User: The target is a replication protein from the Bacillus subtilis group, possibly a single domain of it: MWTTNTYEETINIYRDYVEKRLDKVDLDSSLKDILIRIEILKRDFTKRQSNIVLFIYTFSIKIYKEKALIPNMQDFELCGVNKNKIKSELEKLVEMNVIDWDRGSQEFRLKDPQDWDAPHHYGYNENRLQELLKINIADEEESEIKL
The starting design is a 94-residue minibinder: GLTIYERVLRDALRQIREVAAHDPRFAFIASSAARLIAARAEERRLGADDEQAVREYVMNTARASMRRLIDSGWLRTSLSDEQFDAVFRVRPVQ

Computed backbone of the complex, before any changes:
């Protein structure tokens, strides 16, 4: 093929499509990272439970998949959970409506954080979180914006 | 002095704070979106030094992303539809 502009036209169309699609997906993923971290930090999770939630998130939503496939339950040791504690912590997360665990397929899905039944930490204060959020927005507004 | 992308970001952050002051969680996430989008626009030199085009890109892209987060249940907001639209309304370059 030797039409002078076809190759470059194809590359430019593909680049534009991929860049617009990648920006959309990358942006949403970055915002979800913020949202999931705030949600995990405010909930009364044990350290093991927090690690499990982040582990499932890493192999699912973070890589643009609905479900994490973790066929060998021992692999939760990779997120710092003792083998003897894995099943009980997963069952607690199911009970709190934080995850769906398909025991047959060993697929794990994070449920929407707004539907989680996990209570907030004893010391959690929504008003103080809102003030912290305001402070960090206001400080950047008053400083010179550098990218 | 600020680049065109930094000016667009500054103005976007001010607008988000003005309109969404009563919903600090929304304002924080929307501000984060504006930062990420402006940084990407600068990296790629989108808009070719056309400040109004960059402003349109940042605000429209942020609006779409925030709408998707709300519609998917990832973000709850107390903003009305009219307030939501106002947060991201494209204003003329100053």
């Amino acid at each position: 093929m030797w039409t002078t502009n076809t190759y470059e036209e194809t590359i430019n169309i593909y680049r534009d499509y991929v860049e617009k699609r990648l920006d959309k997906v990358d942006l949403d993923s970055s915002l979800k990272d913020i949202l999931i971290r705030i949600e995990i930090l405010k909930r009364d999770f044990t350290k093991r439970q927090s690690n499990i939630v982040l582990f499932i998130y890493t192999f699912s939503i973070k890589i643009y998949k609905e479900k994490a496939l973790i066929p060998n339950m021992q692999d939760f040791e990779l997120c710092g959970v003792n083998k003897n504690k894995i099943k009980s912590e997963l069952e607690k997360l199911v009970e709190m409506n934080v995850i769906d665990w398909d025991r047959g397929s060993q697929e794990f899905r994070l449920k929407d954080p707004q539907d989680w039944d996990a209570p907030h930490h004893y010391g959690y204060n929504e008003n103080r979180l809102q003030e912290l959020l305001k402070i960090n927005i206001a400080d950047e507004e008053e400083s010179e914006i550098k990218l | 002095g600020l680049t065109i992308y930094e000016r667009v970001l500054r103005d976007a952050l001010r607008q988000i704070r003005e309109v969404a002051a009563h919903d600090p969680r929304f304002a924080f996430i929307a501000s984060s979106a504006a930062r990420l989008i402006a940084a990407r626009a600068e990296e790629r030199r989108l808009g070719a030094d056309d400040e109004q085009a960059v402003r349109e890109y940042v605000m429209n892209t942020a609006r779409a992303s925030m709408r998707r987060l709300i519609d998917s249940g990832w973000l709850r907001t107390s903003l009305s539809d009219e307030q939501f639209d106002a947060v991201f309304r494209v204003r003329p370059v100053q």
Where do they meet?

Advisor: Binder helices 2 and 3 and the following loop cover a hydrophobic patch formed by target L27, L31, I34 and L35, with acidic D23 and D28 at its rim. Helix 2 also reaches target L133 and I137, while helix 1 lies along the target's C-terminal tail. All structures and outcomes here come from a prediction model rather than measurement, so real binding may differ.

User: Binder L69 rests on target L31, K32 and L35, and binder R76 grazes target Q114. Tell me if L69T/R76V compromises binding.

Advisor: Yes, predicted binding is compromised, and the mutant cannot be placed reliably. Threonine is shorter and more polar than leucine, so it probably covers the patch poorly, though R76V may contribute.

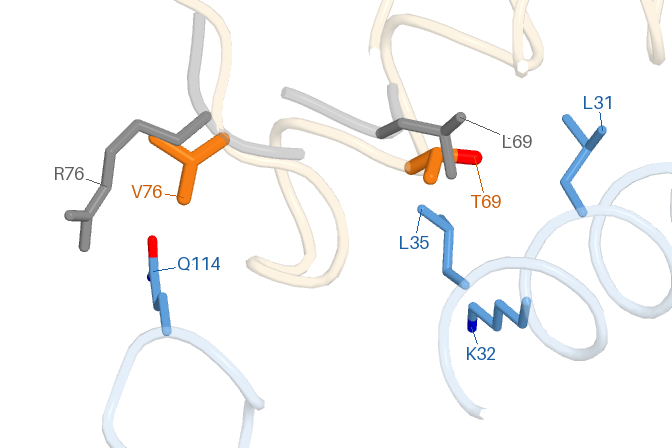
L69T/R76V beside target L31, K32, L35 and Q114, with old side chains gray, new ones orange and target residues blue. Throughout, dashed lines are the polar contacts of just the one model drawn; only those that persist from model to model count as bonds in the text.

User: Binder F28 lies against target I34, L133 and I137, and S32 brushes target L31 and I34. Statement: F28R/S32N would impair recognition of the target. True?

Advisor: True, recognition is expected to suffer badly, with no dependable binding mode. The likelier cause is putting a charge where an aromatic ring meets hydrophobic side chains.

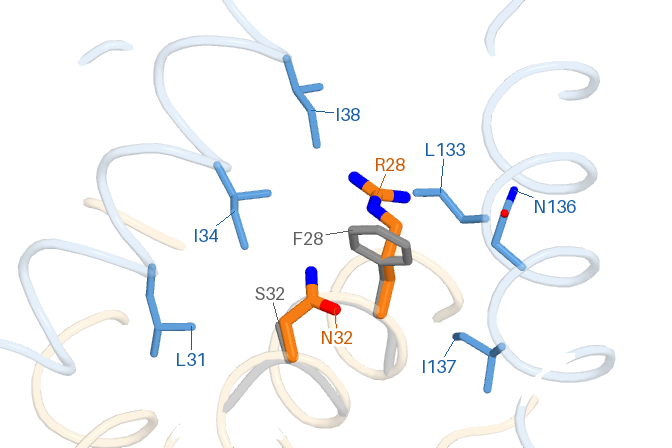
F28R/S32N overlaid on the parent pose, near target L31, I34, L133 and I137.

User: In the loop after helix 3, G73 skims target Q114, and W74 contacts target K32, L35, I36 and I61. Does G73S/W74D bind more tightly than the parent sequence?

Advisor: No, far less tightly in the prediction, which leaves its position uncertain. A small, charged aspartate presumably cannot replace tryptophan's broad nonpolar surface, and losing glycine may also strain the loop.

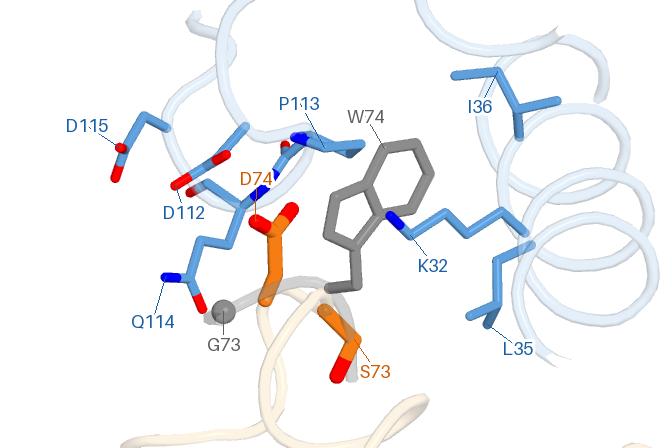
G73S/W74D superimposed on the parent pose, with target K32, L35, I36 and Q114.

User: R10 in helix 1 leans on target I145, and R35 in helix 2 forms a salt bridge with target E140. Can R10G/R35K be regarded as beneficial for engaging the target?

Advisor: No, it is predicted to be detrimental, and no clear complex emerges. Glycine removes a packing side chain and tends to destabilize helices, while lysine keeps the charge with less reach. Either could matter.

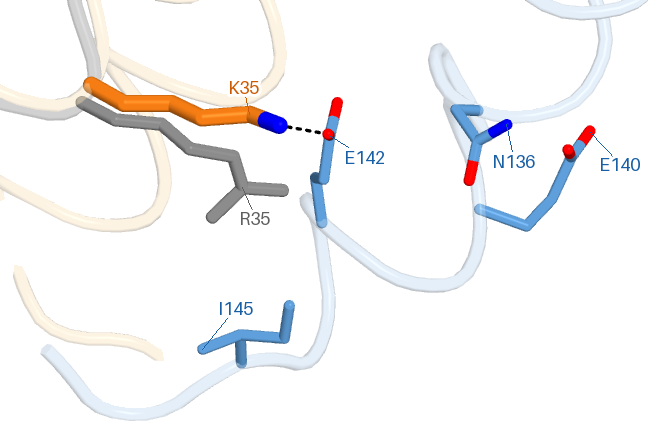
R35K near target N136, E140, E142 and I145.

User: Binder L9 touches target L147, while S65 sits against target L27 and hydrogen-bonds to D28. What happens to binding in L9A/S65T?

Advisor: It likely goes down, and the docking becomes uncertain. Alanine may fall short of the tail, and threonine's extra methyl may crowd the spot serine occupies.

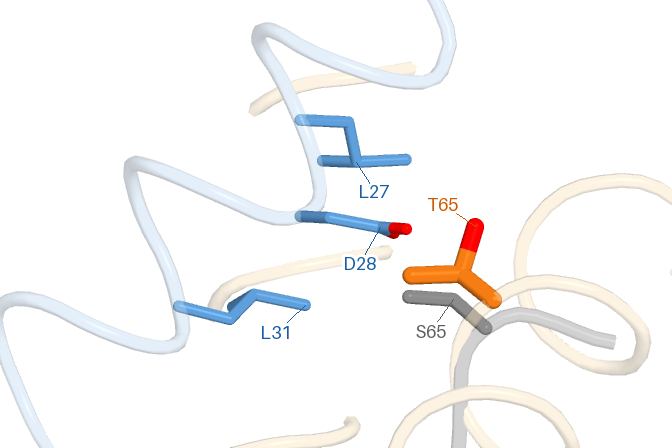
S65T beside target L27, D28 and L31.

User: Binder R14 has no stable partner, and I29 nestles among target L31, I34 and L35. Tell me if R14G/I29K compromises binding.

Advisor: Yes, severely, according to the prediction, which finds no trustworthy arrangement. Burying a lysine in the middle of the hydrophobic patch is the probable cost, perhaps compounded by glycine in helix 1.

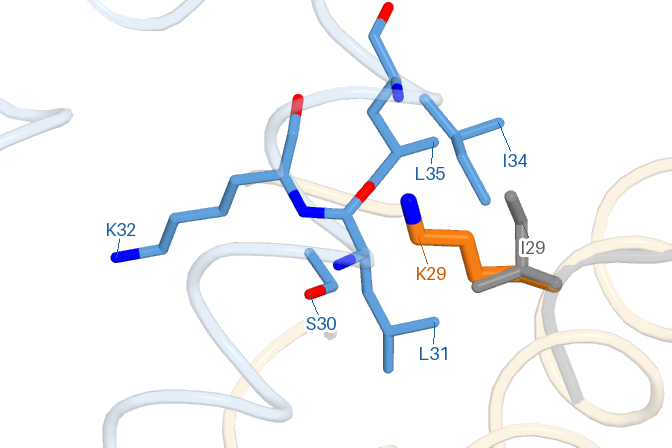
R14G/I29K laid over the parent pose, showing position 29 near target L31, I34 and L35.

User: Binder A38 only just reaches target L147, and A64 makes no lasting contact. Statement: A38V/A64D would impair recognition. True?

Advisor: Not true; predicted recognition stays about steady. Neither new side chain holds the target, suggesting these positions are peripheral, although binder E6 loses contacts with the tail. The parent sequence remains the starting design.

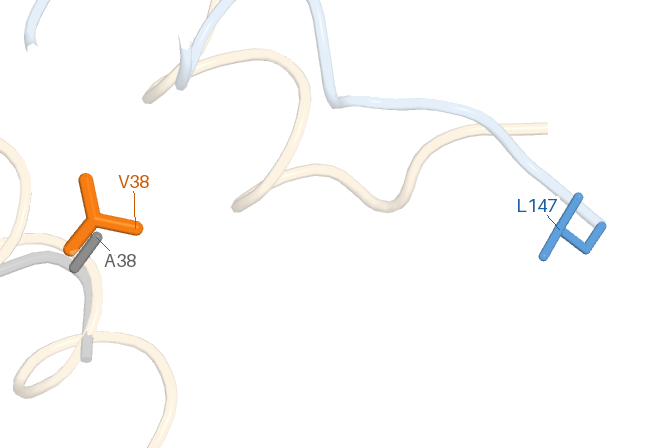
A38V near target L147.

User: Binder R68 forms a salt bridge with target D28 and lies against the like-charged target K24. R14 has no regular partner. Does R14L/R68G bind more tightly than the parent sequence?

Advisor: No, it is modelled as binding less tightly, without a well-defined placement. Any relief from repulsion may be outweighed by losing the salt bridge and loosening helix 3, though R14L could share the blame.

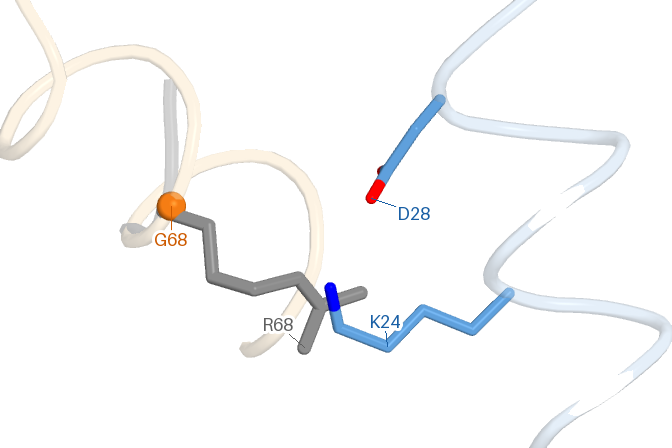
R68G beside target K24 and D28.

User: Binder F28 contacts target I34, L133 and I137, and A33 faces target L31. Can F28Y/A33F be regarded as beneficial?

Advisor: No, it is computed to be highly detrimental, leaving the complex unresolved. Phenylalanine may be too bulky for alanine's space, and tyrosine brings a hydroxyl into nonpolar surroundings.

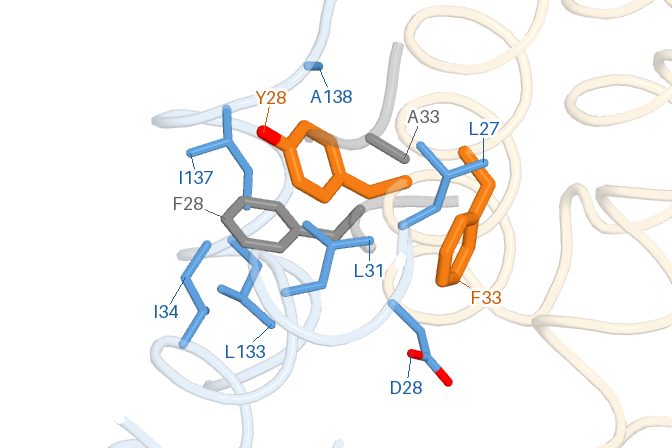
F28Y/A33F among target L27, L31, I34, L133 and I137.

User: In helix 2, L36 rests on target L27, and R40 pairs with target D23. What happens to binding in L36Q/R40K?

Advisor: It likely goes up. Q36 keeps the contact with L27 and adds a hydrogen bond to target S30, while K40 preserves the salt bridge. Glutamine seems suited to the patch's edge, where packing and polar bonding are both available, but the two mutations are not separated. This mutant becomes the parent sequence.

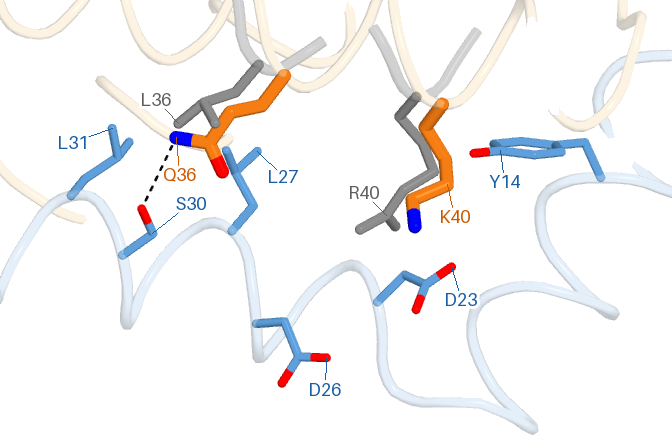
L36Q/R40K with target D23, D26, L27 and S30.

User: In this parent, R17 touches target A138, and R35 bonds to target E144 through both a salt bridge and a backbone hydrogen bond. Tell me if R17L/R35E compromises binding.

Advisor: Yes, binding is expected to weaken. L17 settles on target I137, which E35 only grazes, and binder E6 loses its links to target K146 and the L147 backbone. Removing positive charges and adding a negative one probably suits this acidic tail poorly.

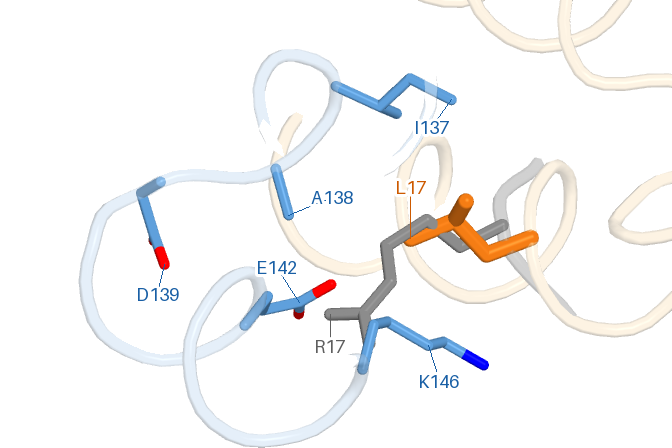
R17L near target I137, A138, D139 and E142.

User: Binder R35 holds target E144, and L75 lies on target L35. Statement: R35K/L75F would impair recognition. True?

Advisor: True, the prediction has recognition impaired. K35 keeps the salt bridge but not the backbone hydrogen bond. F75 still meets target L35, but its neighbor W74 loses that contact and picks up target P113. Arginine's richer hydrogen bonding may matter, or the larger ring may displace W74.

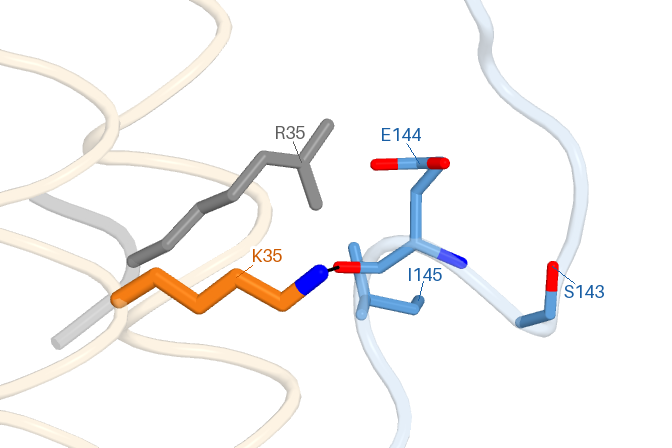
R35K beside target S143, E144 and I145.

User: Binder R25 sits close to the like-charged target K42, and A53 has no steady contact. Does R25W/A53S bind more tightly than the parent sequence?

Advisor: Yes, predicted binding is tighter. W25 packs against target L35, I38 and L133, while S53 stays off the target. Binder L46 and Y57 also gain contact with target K20, though F28 leaves target I34. Trading repulsion for hydrophobic packing is the plausible reason, although A53S may help indirectly. Both mutations join the parent sequence.

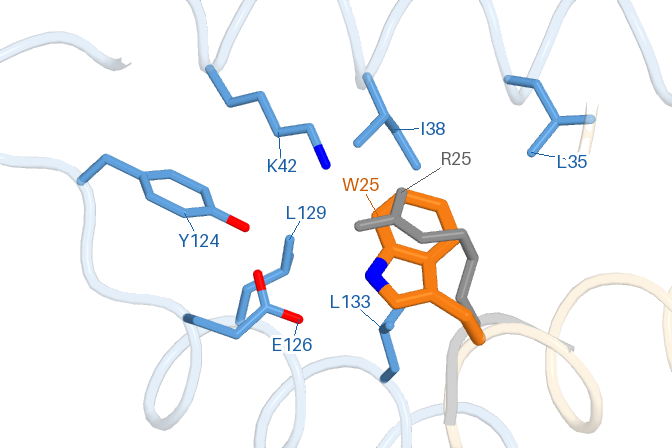
R25W among target L35, I38, K42 and L133.

User: Binder R17 now lies along target E140 and forms a salt bridge with it, and L75 covers target L35. Can R17N/L75A be regarded as beneficial?

Advisor: No, it is expected to be very detrimental, and the binder finds no convincing position. Both side chains shrink, probably sacrificing a charge pair at one end of the interface and hydrophobic cover at the other.

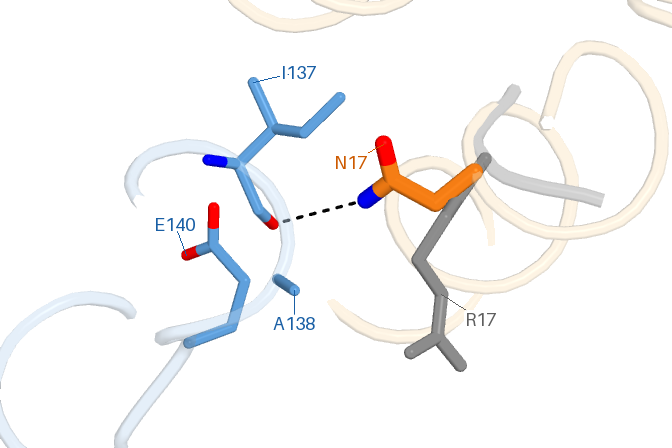
R17N near target I137, A138 and E140.

User: With binder R17 paired to target E140, and F28 against target L133, N136 and I137, what happens to binding in R17Y/F28M?

Advisor: It likely goes down. The binder shifts, Y17 packs against and hydrogen-bonds to target E141, and M28 retains only I137. Binder S72 gains contacts with target D112 and Q114, but the binder's N-terminus loses contacts with the tail. The new interactions apparently do not make up for the salt bridge and phenylalanine's fit.

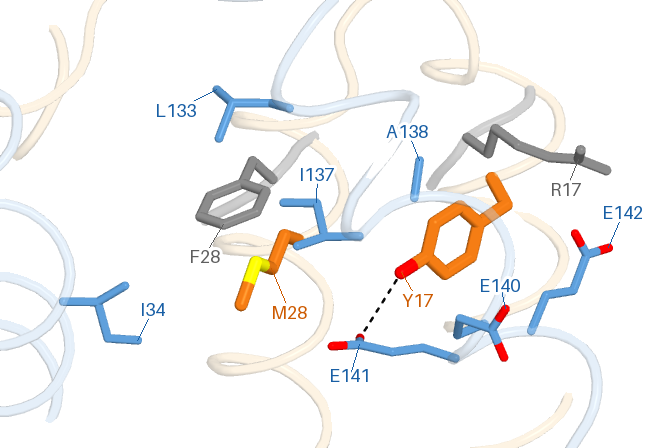
R17Y/F28M with target L133, I137, E140 and E141.

User: Binder L13 lightly touches target I145, and S65 contacts target L27 and hydrogen-bonds to D28. Tell me if L13W/S65K compromises binding.

Advisor: Yes, predicted binding drops sharply. W13 packs on target E144 and I145, and K65 keeps L27 while trading the D28 bond for a salt bridge with target D26. The binder moves, however, separating F28 from target L133 and A33 from target L27. The larger side chains may gain their contacts by prying the core out of place.

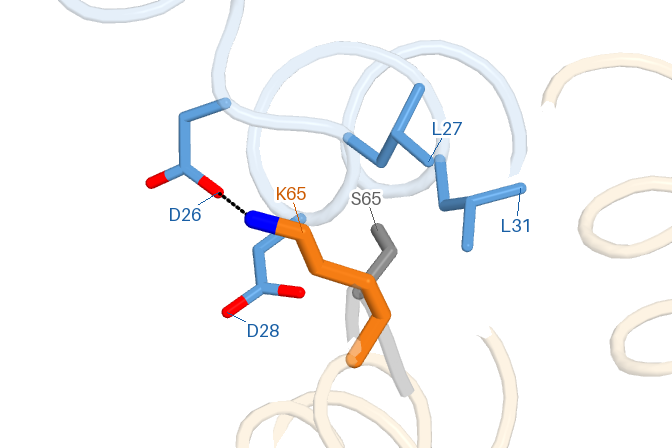
S65K beside target D26, L27, D28 and L31.

User: Binder W25 contacts target L35, I38 and L133, while A64 has no consistent partner. Statement: W25L/A64D would impair recognition. True?

Advisor: Not true; recognition is predicted to improve. L25 keeps L35 and L133 but gives up I38, D64 stays off the target, and binder L13 gains target A138. The contacts do not readily explain the gain. Leucine may simply fit more comfortably, since A64D made little difference alongside A38V, but neither mutation is tested alone. Both enter the parent sequence.

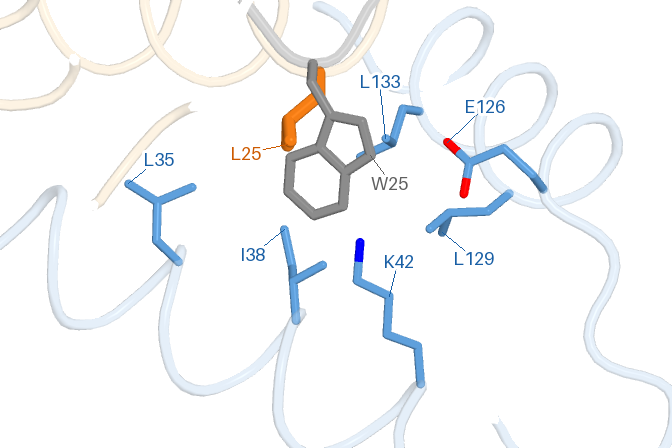
W25L near target L35, I38, K42 and L133.

User: Binder A33 sits against target L27 and L31, and S65 against target L27, with its hydrogen bond to D28. Does A33R/S65A bind more tightly than the parent sequence?

Advisor: No, much less tightly in the model, with no credible docking. Arginine is probably too large for position 33, as phenylalanine may have been, and alanine cannot make serine's hydrogen bond.

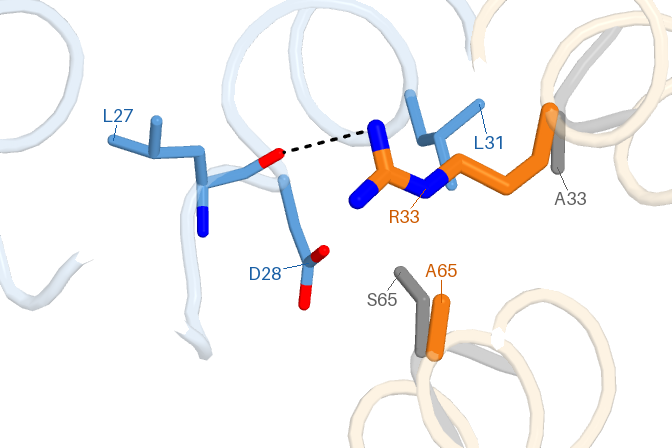
A33R/S65A beside target L27, D28 and L31.

User: Which design comes out best overall?

Advisor: The one carrying R25L/L36Q/R40K/A53S/A64D relative to the start. It has a confidently modelled interface and is predicted to bind far better than the starting design.
Its sequence is: GLTIYERVLRDALRQIREVAAHDPLFAFIASSAARQIAAKAEERRLGADDEQSVREYVMNTARDSMRRLIDSGWLRTSLSDEQFDAVFRVRPVQ

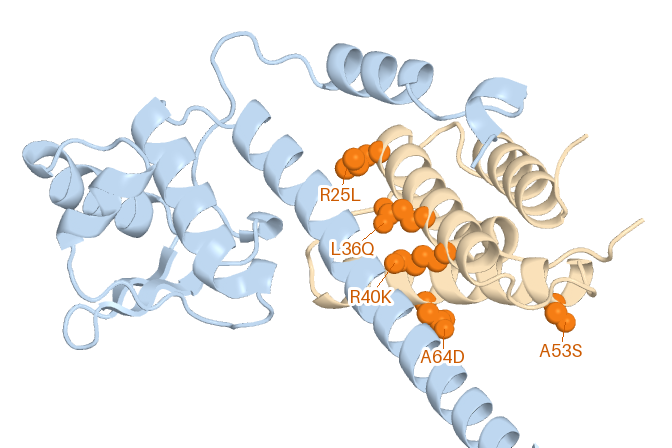
The whole final complex, with the target pale blue, the binder pale orange and side chains that differ from the start as orange spheres.

User: What does this target want from a binder?

Advisor: The predictions favor close hydrophobic cover of target L27, L31, L35, L133 and I137. Binder I29, F28, L69, W74 and L75 supply much of it, joined by a nonpolar residue at 25, with leucine in the best design. Small side chains seem to suit the tight spots: alanine at 33, and serine at 65, where it bonds to target D28.

At the rim, they favor glutamine at binder 36 reaching target S30, and positive charges facing acidic residues: binder K40 and R44 near target D23, R68 at target D28, and R17 and R35 along the acidic tail. Binder E6 and L9 hold the tail's end.

They disfavor charges in the hydrophobic patch, bulk at 33 or 65, replacing F28, shrinking the hydrophobic anchors, and glycine substitutions in the helices. Because the mutations come in pairs, each single-position preference remains an inference.